A tryptophan on one of the strands of the target, a DUF6911 family protein from Oxalobacteraceae, offered a broad aromatic surface among acidic and polar neighbours. An 89-residue minibinder was modelled against this site. All structures and outcomes described here are computational predictions, and none was tested in the laboratory.

Target sequence, possibly a single domain of the protein: MRENSIVSWTVSSQSASVKGGSLVNPSWREVEEKLLLSLKDAGTVTLDIEDQNGHPRSLQVRAEGGMFVITLGVEAKNDWVVRTYQNPIAKSENILILGDVWNARIVCDDKALVVAAFDEFYNTGDVSEKYLPY

Starting binder: MSEYYLRLSSEDIIGSATLEDFDEVEEFLLEVFDGDEERVEDIMDKIEEAFKYIGKARSAQVKHDDYHIFPRIRKGKIKVRVVKERLVQ

In silico complex, binder last:
Amino acid sequence: MRENSIVSWTVSSQSASVKGGSLVNPSWREVEEKLLLSLKDAGTVTLDIEDQNGHPRSLQVRAEGGMFVITLGVEAKNDWVVRTYQNPIAKSENILILGDVWNARIVCDDKALVVAAFDEFYNTGDVSEKYLPY
Amino acid sequence: MSEYYLRLSSEDIIGSATLEDFDEVEEFLLEVFDGDEERVEDIMDKIEEAFKYIGKARSAQVKHDDYHIFPRIRKGKIKVRVVKERLVQ
Repeated sequence: MRENSIVSWTVSSQSASVKGGSLVNPSWREVEEKLLLSLKDAGTVTLDIEDQNGHPRSLQVRAEGGMFVITLGVEAKNDWVVRTYQNPIAKSENILILGDVWNARIVCDDKALVVAAFDEFYNTGDVSEKYLPY
Repeated sequence: MSEYYLRLSSEDIIGSATLEDFDEVEEFLLEVFDGDEERVEDIMDKIEEAFKYIGKARSAQVKHDDYHIFPRIRKGKIKVRVVKERLVQ
């Protein structure tokens, strides 16, 4: 059960009228809508929830040009751990996404995987190793 | 075959604070980065941009070089953690 969840998004475009926003306690359809909107060309989506013990968890994707960086941040008491998508067989090279440089080995090119990871996170508060391997 | 992992954990935190406003965040980051004004200005620009569309408690992740900054607005305060990334095999 999700009482305190927030989805926020940005859409980057060639226009200075680039949009963004947030929704409190969104439905899954609302989250999916923002994912599809922001991942089309370039943008970000962040889904903030609280786990069963009230500790914050945050799943974020940054997208540009069909390339995605997915991170899951978990805060428990005084600890902060981040898991990210891994593609260890990719060439080790630099990819520019939304103005920042990322190693290709942590970059995903599978939009369906991104949506599936957000779906699992929305429903369970976690993302399995299937989507974010160690 | 080599595997690379991005790991950001409490062991990698080089600064953490709970602050009242963005001016205090900037002062904190200047302390963390030994007075590097150019670096802190870039980070502050990214933090302010990340929050420009939100009105309630929010979190963001800002990247600058191999540093990740995790500002979170809750209960009228800003909690900030600064983590240096490392890739582990």

Initially, the binder's N-terminal loop ran alongside the target's strand at Trp80 and Val82, its second helix reached Val18 and Asp100, and its strands faced Arg62, Glu75 and Trp102. Every swap was made in the binder, on the best design so far, called the reference.

## Design 1: position 59

Swapping serine 59 to threonine left predicted binding about the same, and the starting design remained the reference. This loop serine had hydrogen-bonded to the target's Asp48 and Ser58, whereas threonine only rested against Ser58. A new contact between binder Tyr53 and target Lys19 may have compensated.

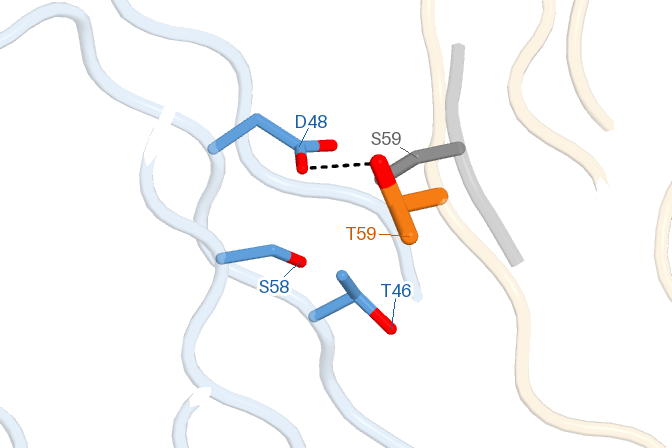
Serine 59 to threonine near the target's Asp48 and Ser58, with the old side chain in gray, the new one in orange and target residues in blue. Only one of the repeated predictions is pictured each time, with dashes for its possible hydrogen bonds; the description keeps to bonds found in a majority of the models.

## Design 2: positions 55 and 72

Glycine 55 to proline, together with arginine 72 to isoleucine, gave a predicted gain and became the reference. Loop position 55 had no lasting target contact in either form, though proline may have stiffened the backbone. On the third strand, isoleucine gave up arginine's salt bridges to the target's Asp48 and Glu75 and only grazed Pro56. Meanwhile, binder Arg58 settled against target Asp48, and binder Arg74 hydrogen-bonded to the backbone of target Gly54. Neither swap could be credited alone.

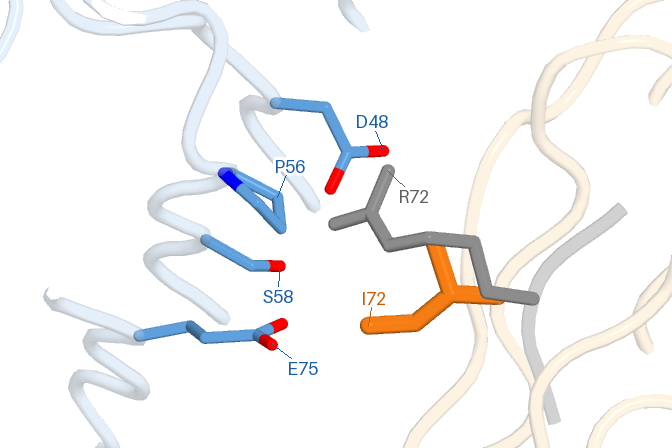
Arginine 72 to isoleucine, with the target's Asp48, Pro56 and Glu75.

## Design 3: position 46

Lysine 46 to histidine was expected to hurt binding and was dropped. From the second helix, lysine had formed a salt bridge with the target's Asp100. Histidine, shorter and mostly uncharged, made no persistent contact, suggesting that reach and positive charge both mattered. Binder Tyr53 also slipped off target Val18.

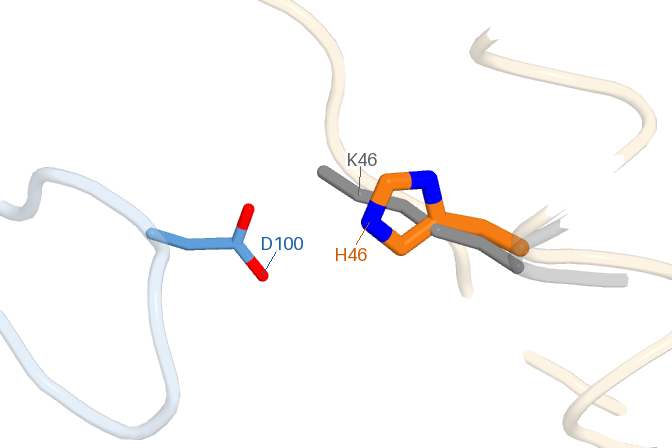
Lysine 46 to histidine, with the target's Asp100.

## Design 4: position 63

A predicted loss followed the swap of lysine 63 to methionine, so the reference stood. On the second strand, methionine still lay against the target's Asp100 and Trp102, but lacked the amino group to hydrogen-bond with the backbone of Val101. Similar bulk apparently could not replace that polar tip. Elsewhere, binder Ile54 met target Thr10, while binder Tyr53 left target Val18.

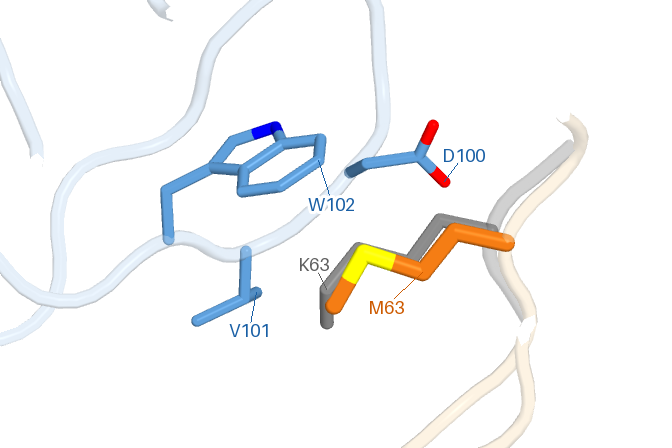
Lysine 63 to methionine beside the target's Asp100, Val101 and Trp102.

## Design 5: position 53

Changing tyrosine 53 to histidine was expected to hurt, and tyrosine stayed. This residue of the second helix had covered the target's Val18 and Gly20, but histidine reached only Val18. Glycine leaves the backbone exposed, and the smaller, more polar ring probably covered that flat patch less well.

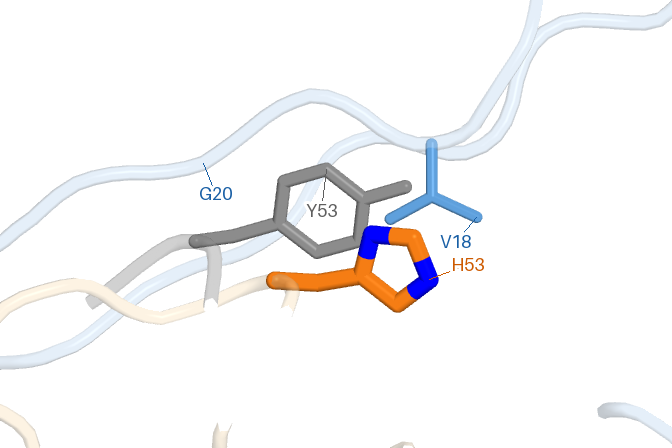
Tyrosine 53 to histidine, with the target's Val18 and Gly20.

## Design 6: positions 49, 57, 70 and 74

Glutamate 49 to valine, alanine 57 to valine, phenylalanine 70 to isoleucine and arginine 74 to tyrosine together produced a large predicted loss and were discarded. Binder Glu49 and Ala57 had only brushed the target. On the third strand, Phe70 had lain against the target's Trp80 and Val82, and Arg74 had bonded to its Gly54 backbone. Disturbing these was a plausible cause, but the variant could not be placed reliably on the target, so blame remained unassigned.

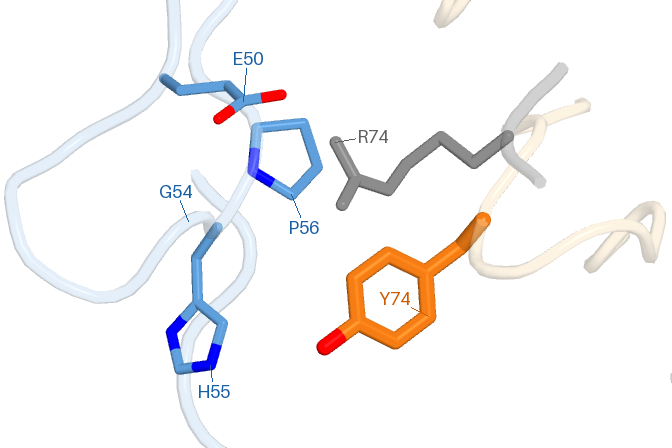
Arginine 74 to tyrosine near the target's Gly54, His55 and Pro56.

## Design 7: position 61

Glutamine 61 to lysine brought a predicted loss and was not kept. Lysine preserved this second-strand residue's backbone hydrogen bond to the target's Arg62 and touched Gln60, but lost the hydrogen bond to Thr71. A positive charge beside Arg62 may also have been unfavourable. Further away, binder Ser10 lost its backbone pairing with target Trp80, and binder Arg58 left target Asp48.

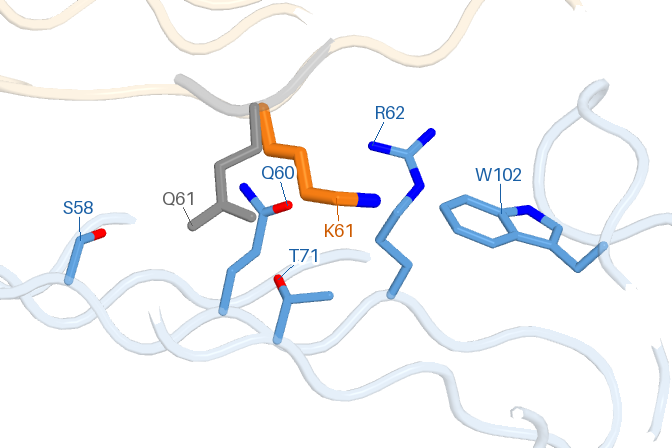
Glutamine 61 to lysine among the target's Gln60, Arg62 and Thr71.

## Design 8: position 54

With isoleucine 54 changed to serine, predicted binding held level, and the reference was unchanged. The loop isoleucine had leaned on the target's Ser8 and Ser22. Serine kept the Ser8 contact and hydrogen-bonded to the backbone of Trp9 and Gly21, while the backbone of binder Lys56 bonded to target Ser22. Polar bonding seemed to be a roughly even trade for nonpolar bulk.

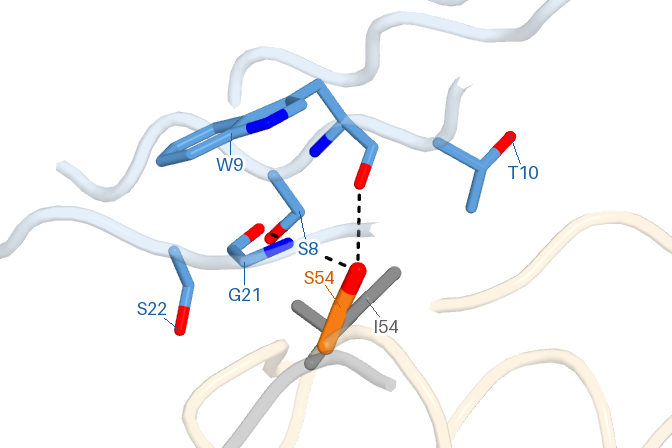
Isoleucine 54 to serine, with the target's Ser8, Trp9, Gly21 and Ser22.

## Design 9: positions 8, 9, 56 and 58

Four loop swaps, leucine 8 to isoleucine, serine 9 to valine, lysine 56 to threonine and arginine 58 to glutamine, were jointly expected to hurt and were rejected. Binder Ile8 still touched the target's Val82 but no longer paired with its backbone, and Val9 lost serine's faint contact with target Trp80. Binder Thr56 gained a hydrogen bond to target Ser22, while Gln58 kept target Ile6 but lost Asp48. The broken pairing and the removal of a positive charge near Asp48 were both possible causes.

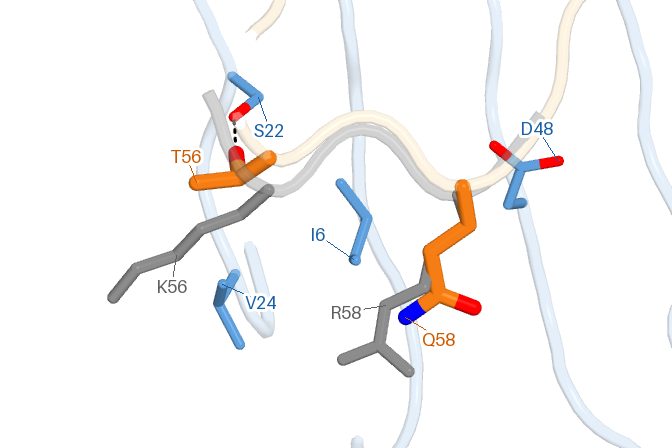
Arginine 58 to glutamine and lysine 56 to threonine, with the target's Ile6, Ser22 and Asp48.

## Design 10: position 83

Valine 83 to alanine was expected to help, and it entered the reference. Valine, on the fourth strand, had made no stable target contact, yet the smaller alanine sat against the target's Trp80. Binder Leu8 also reached Trp80, and binder Tyr4 met target Asn103 and Ile106. Removing bulk probably let the surfaces settle closer together.

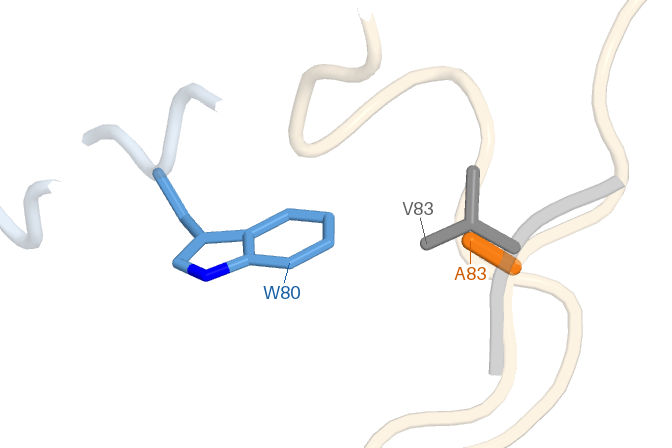
Valine 83 to alanine beside the target's Trp80.

## Design 11: positions 13, 61, 63 and 83

A large predicted loss came from combining isoleucine 13 to arginine, glutamine 61 to glutamate, lysine 63 to phenylalanine and alanine 83 to valine, and none was retained. Binder Ile13 and Ala83 had both touched the target's Trp80, while Gln61 and Lys63 had hydrogen-bonded to its Thr71 and Val101, respectively. No trustworthy binding arrangement emerged. Restoring valine and removing lysine's amino group echoed unfavourable choices seen earlier, although their individual costs here were unknown.

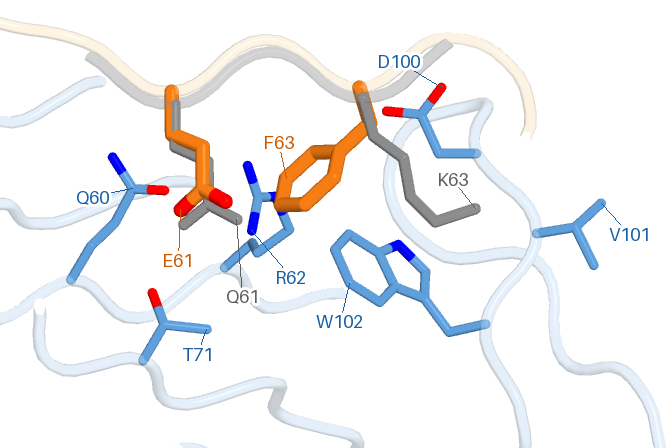
Glutamine 61 to glutamate and lysine 63 to phenylalanine, laid onto the earlier design's pose near the target's Arg62, Thr71, Val101 and Trp102.

## Design 12: positions 7, 54, 81 and 88

Arginine 7 to asparagine, isoleucine 54 to serine, arginine 81 to tyrosine and valine 88 to isoleucine yielded a predicted gain, and all were carried forward. In the N-terminal loop, Asn7 traded contact with the target's Val81 for Arg83 and hydrogen-bonded to the backbone of its Thr84 and Pro133. Binder Ser54 again bonded to target Trp9 and Gly21. On the fourth strand, Tyr81 replaced a salt bridge to the target's Glu75 with a hydrogen bond and spread across its Asn78, Asp79 and Trp80. Position 88 stayed clear of the target.

Binder Tyr53 also gained backbone pairing with target Gly21, although binder Ser10 stopped hydrogen-bonding to target Asp79. Since Ser54 alone had been neutral in an earlier reference, Asn7 and Tyr81 were likelier contributors, but neither was isolated.

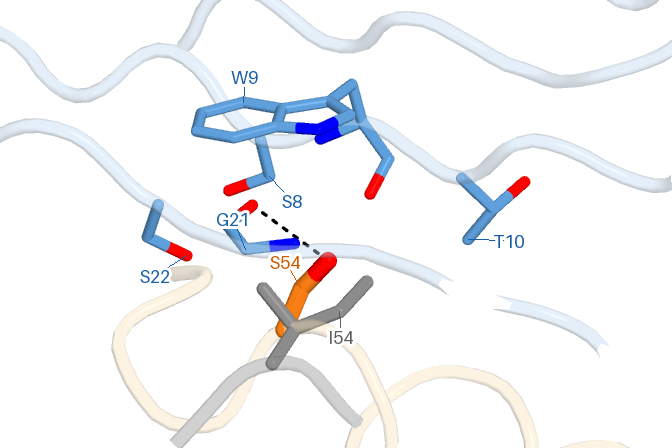
Isoleucine 54 to serine, with the target's Trp9, Thr10 and Gly21.

## Design 13: position 16

The swap of serine 16 to lysine was expected to help and was adopted into the reference. From the first strand, serine had made no regular contact. Lysine reached the target's Asp79 to form a salt bridge and hydrogen-bonded to the backbone of Asn78, while binder Ser10 recovered a hydrogen bond to Asp79. A long, positive side chain appeared well matched to this acidic edge.

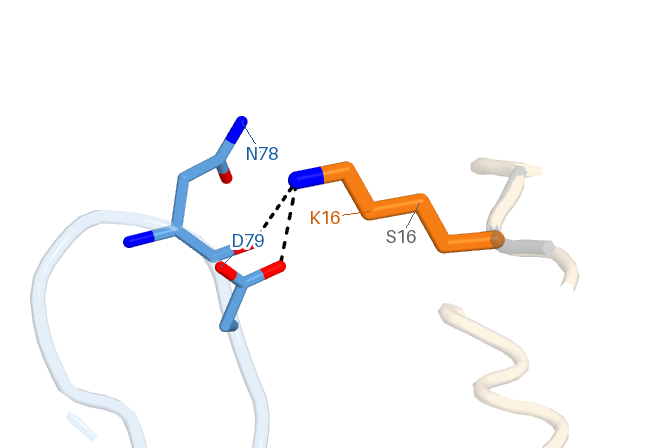
Serine 16 to lysine, with the target's Asn78 and Asp79.

## Design 14: position 61

Glutamine 61 to tyrosine made little predicted difference, so glutamine remained. Tyrosine kept the backbone bond to the target's Arg62 and replaced side-chain hydrogen bonds with packing against Arg62, Thr71 and Trp102. Binder His68 lost its own contact with Trp102. Unlike lysine, the neutral ring seemed to repay what it displaced.

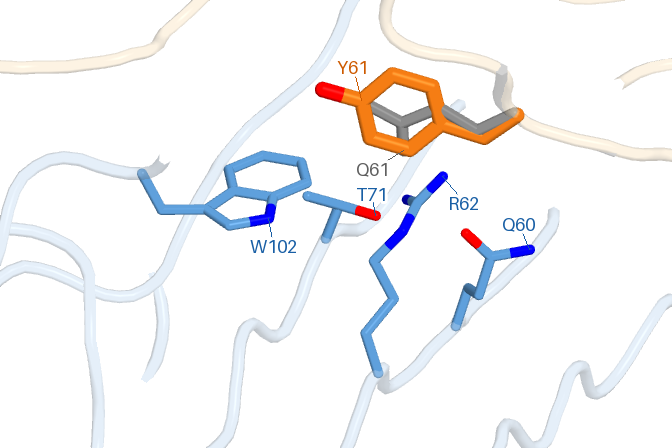
Glutamine 61 to tyrosine among the target's Arg62, Thr71 and Trp102.

## Design 15: positions 8, 53, 57 and 61

Leucine 8 to arginine, tyrosine 53 to phenylalanine, alanine 57 to isoleucine and glutamine 61 to histidine were together expected to hurt badly, and the reference stood. Binder Arg8 lost both packing and backbone pairing with the target's Val82, and neighbouring Asn7 lost its bond to target Thr84. Binder Phe53 touched more of the target but no longer paired with its Gly21. Binder Ile57 rested on target Ser8, and His61 kept target Arg62 but lost Thr71. Placing a charge against nonpolar Val82 was a likely contributor, though not tested alone.

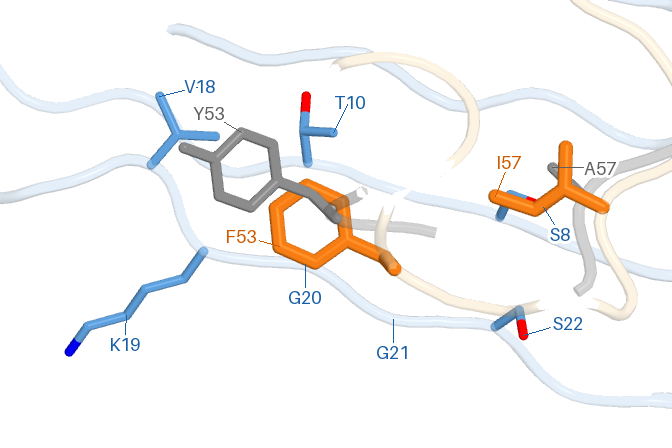
Tyrosine 53 to phenylalanine and alanine 57 to isoleucine, with the target's Ser8, Thr10, Val18 and Gly20.

## Design 16: position 4

Predicted binding was essentially unchanged by tyrosine 4 to histidine, which was not taken up. Histidine lost tyrosine's contact with the target's Asn103, while binder Ile13 gained one with target Asp79. This end of the N-terminal loop probably contributed little.

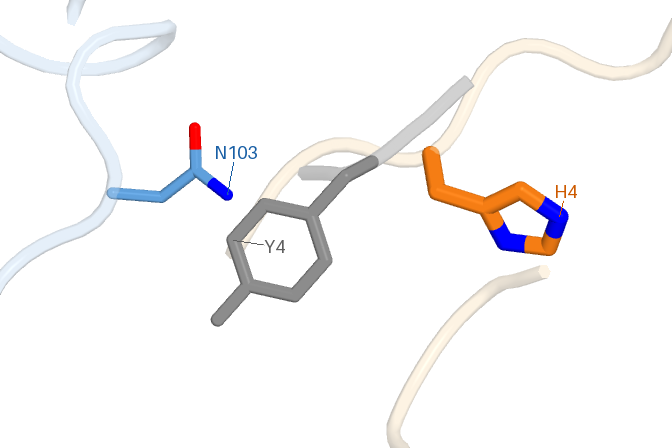
Tyrosine 4 to histidine near the target's Asn103.

## Design 17: position 16

Lysine 16 to tyrosine caused a large predicted loss, and lysine was retained. Tyrosine merely lay against the target's Asn78, without the backbone hydrogen bond or the salt bridge to Asp79, and binder Ser10 again lost its bond to Asp79. Together with the result for serine, this suggested that the position needed positive charge as well as reach.

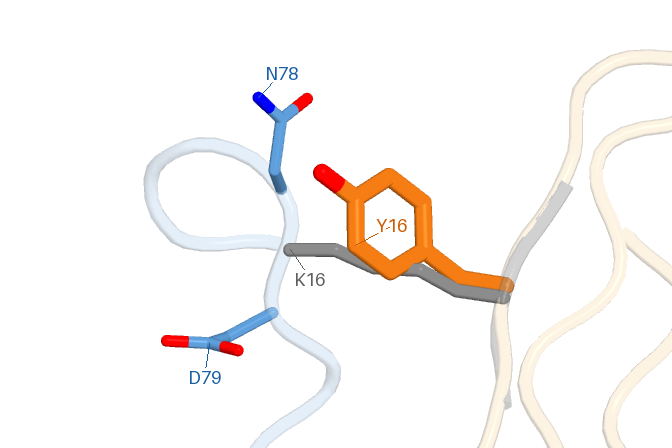
Lysine 16 to tyrosine beside the target's Asn78 and Asp79.

## The final design and the target's preferences

Design 13 was the best overall, with a confidently modelled interface and a large predicted gain over the start. It carried Asn7, Lys16, Ser54, Pro55, Ile72, Tyr81, Ala83 and Ile88.

Final binder: MSEYYLNLSSEDIIGKATLEDFDEVEEFLLEVFDGDEERVEDIMDKIEEAFKYSPKARSAQVKHDDYHIFPIIRKGKIKVYVAKERLIQ

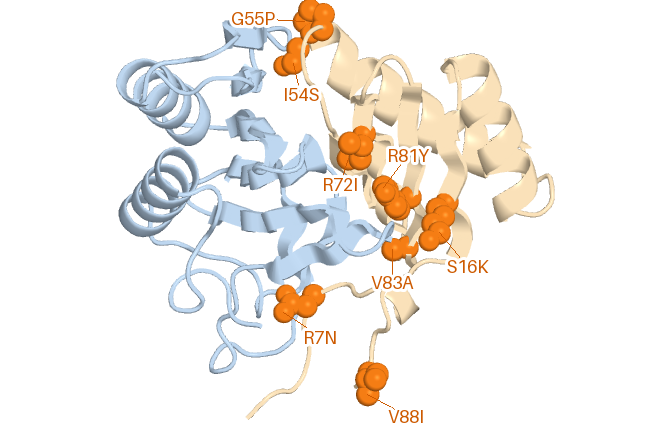
The final complex, with the target in pale blue, the binder in pale orange and side chains that differ from the start as orange spheres.

The predictions favoured lysines at binder positions 16, 46 and 63, facing the target's Asp79, Asp100 and Val101 backbone. They also favoured small alanine at 83 near target Trp80, and tyrosine over histidine at 53. Position 61 accepted neutral glutamine or tyrosine, while 4, 54 and 59 tolerated the alternatives tried. Evidence from combined swaps, necessarily weaker, supported Leu8 and Phe70 against target Val82, Asn7 and Tyr81 as hydrogen-bond partners, and arginines at 58 and 74, while the salt bridges at 72 appeared dispensable. The models argued against removing the charge from those three lysines, crowding the target's Trp80, placing lysine beside its Arg62 or breaking the backbone pairing with its Val82.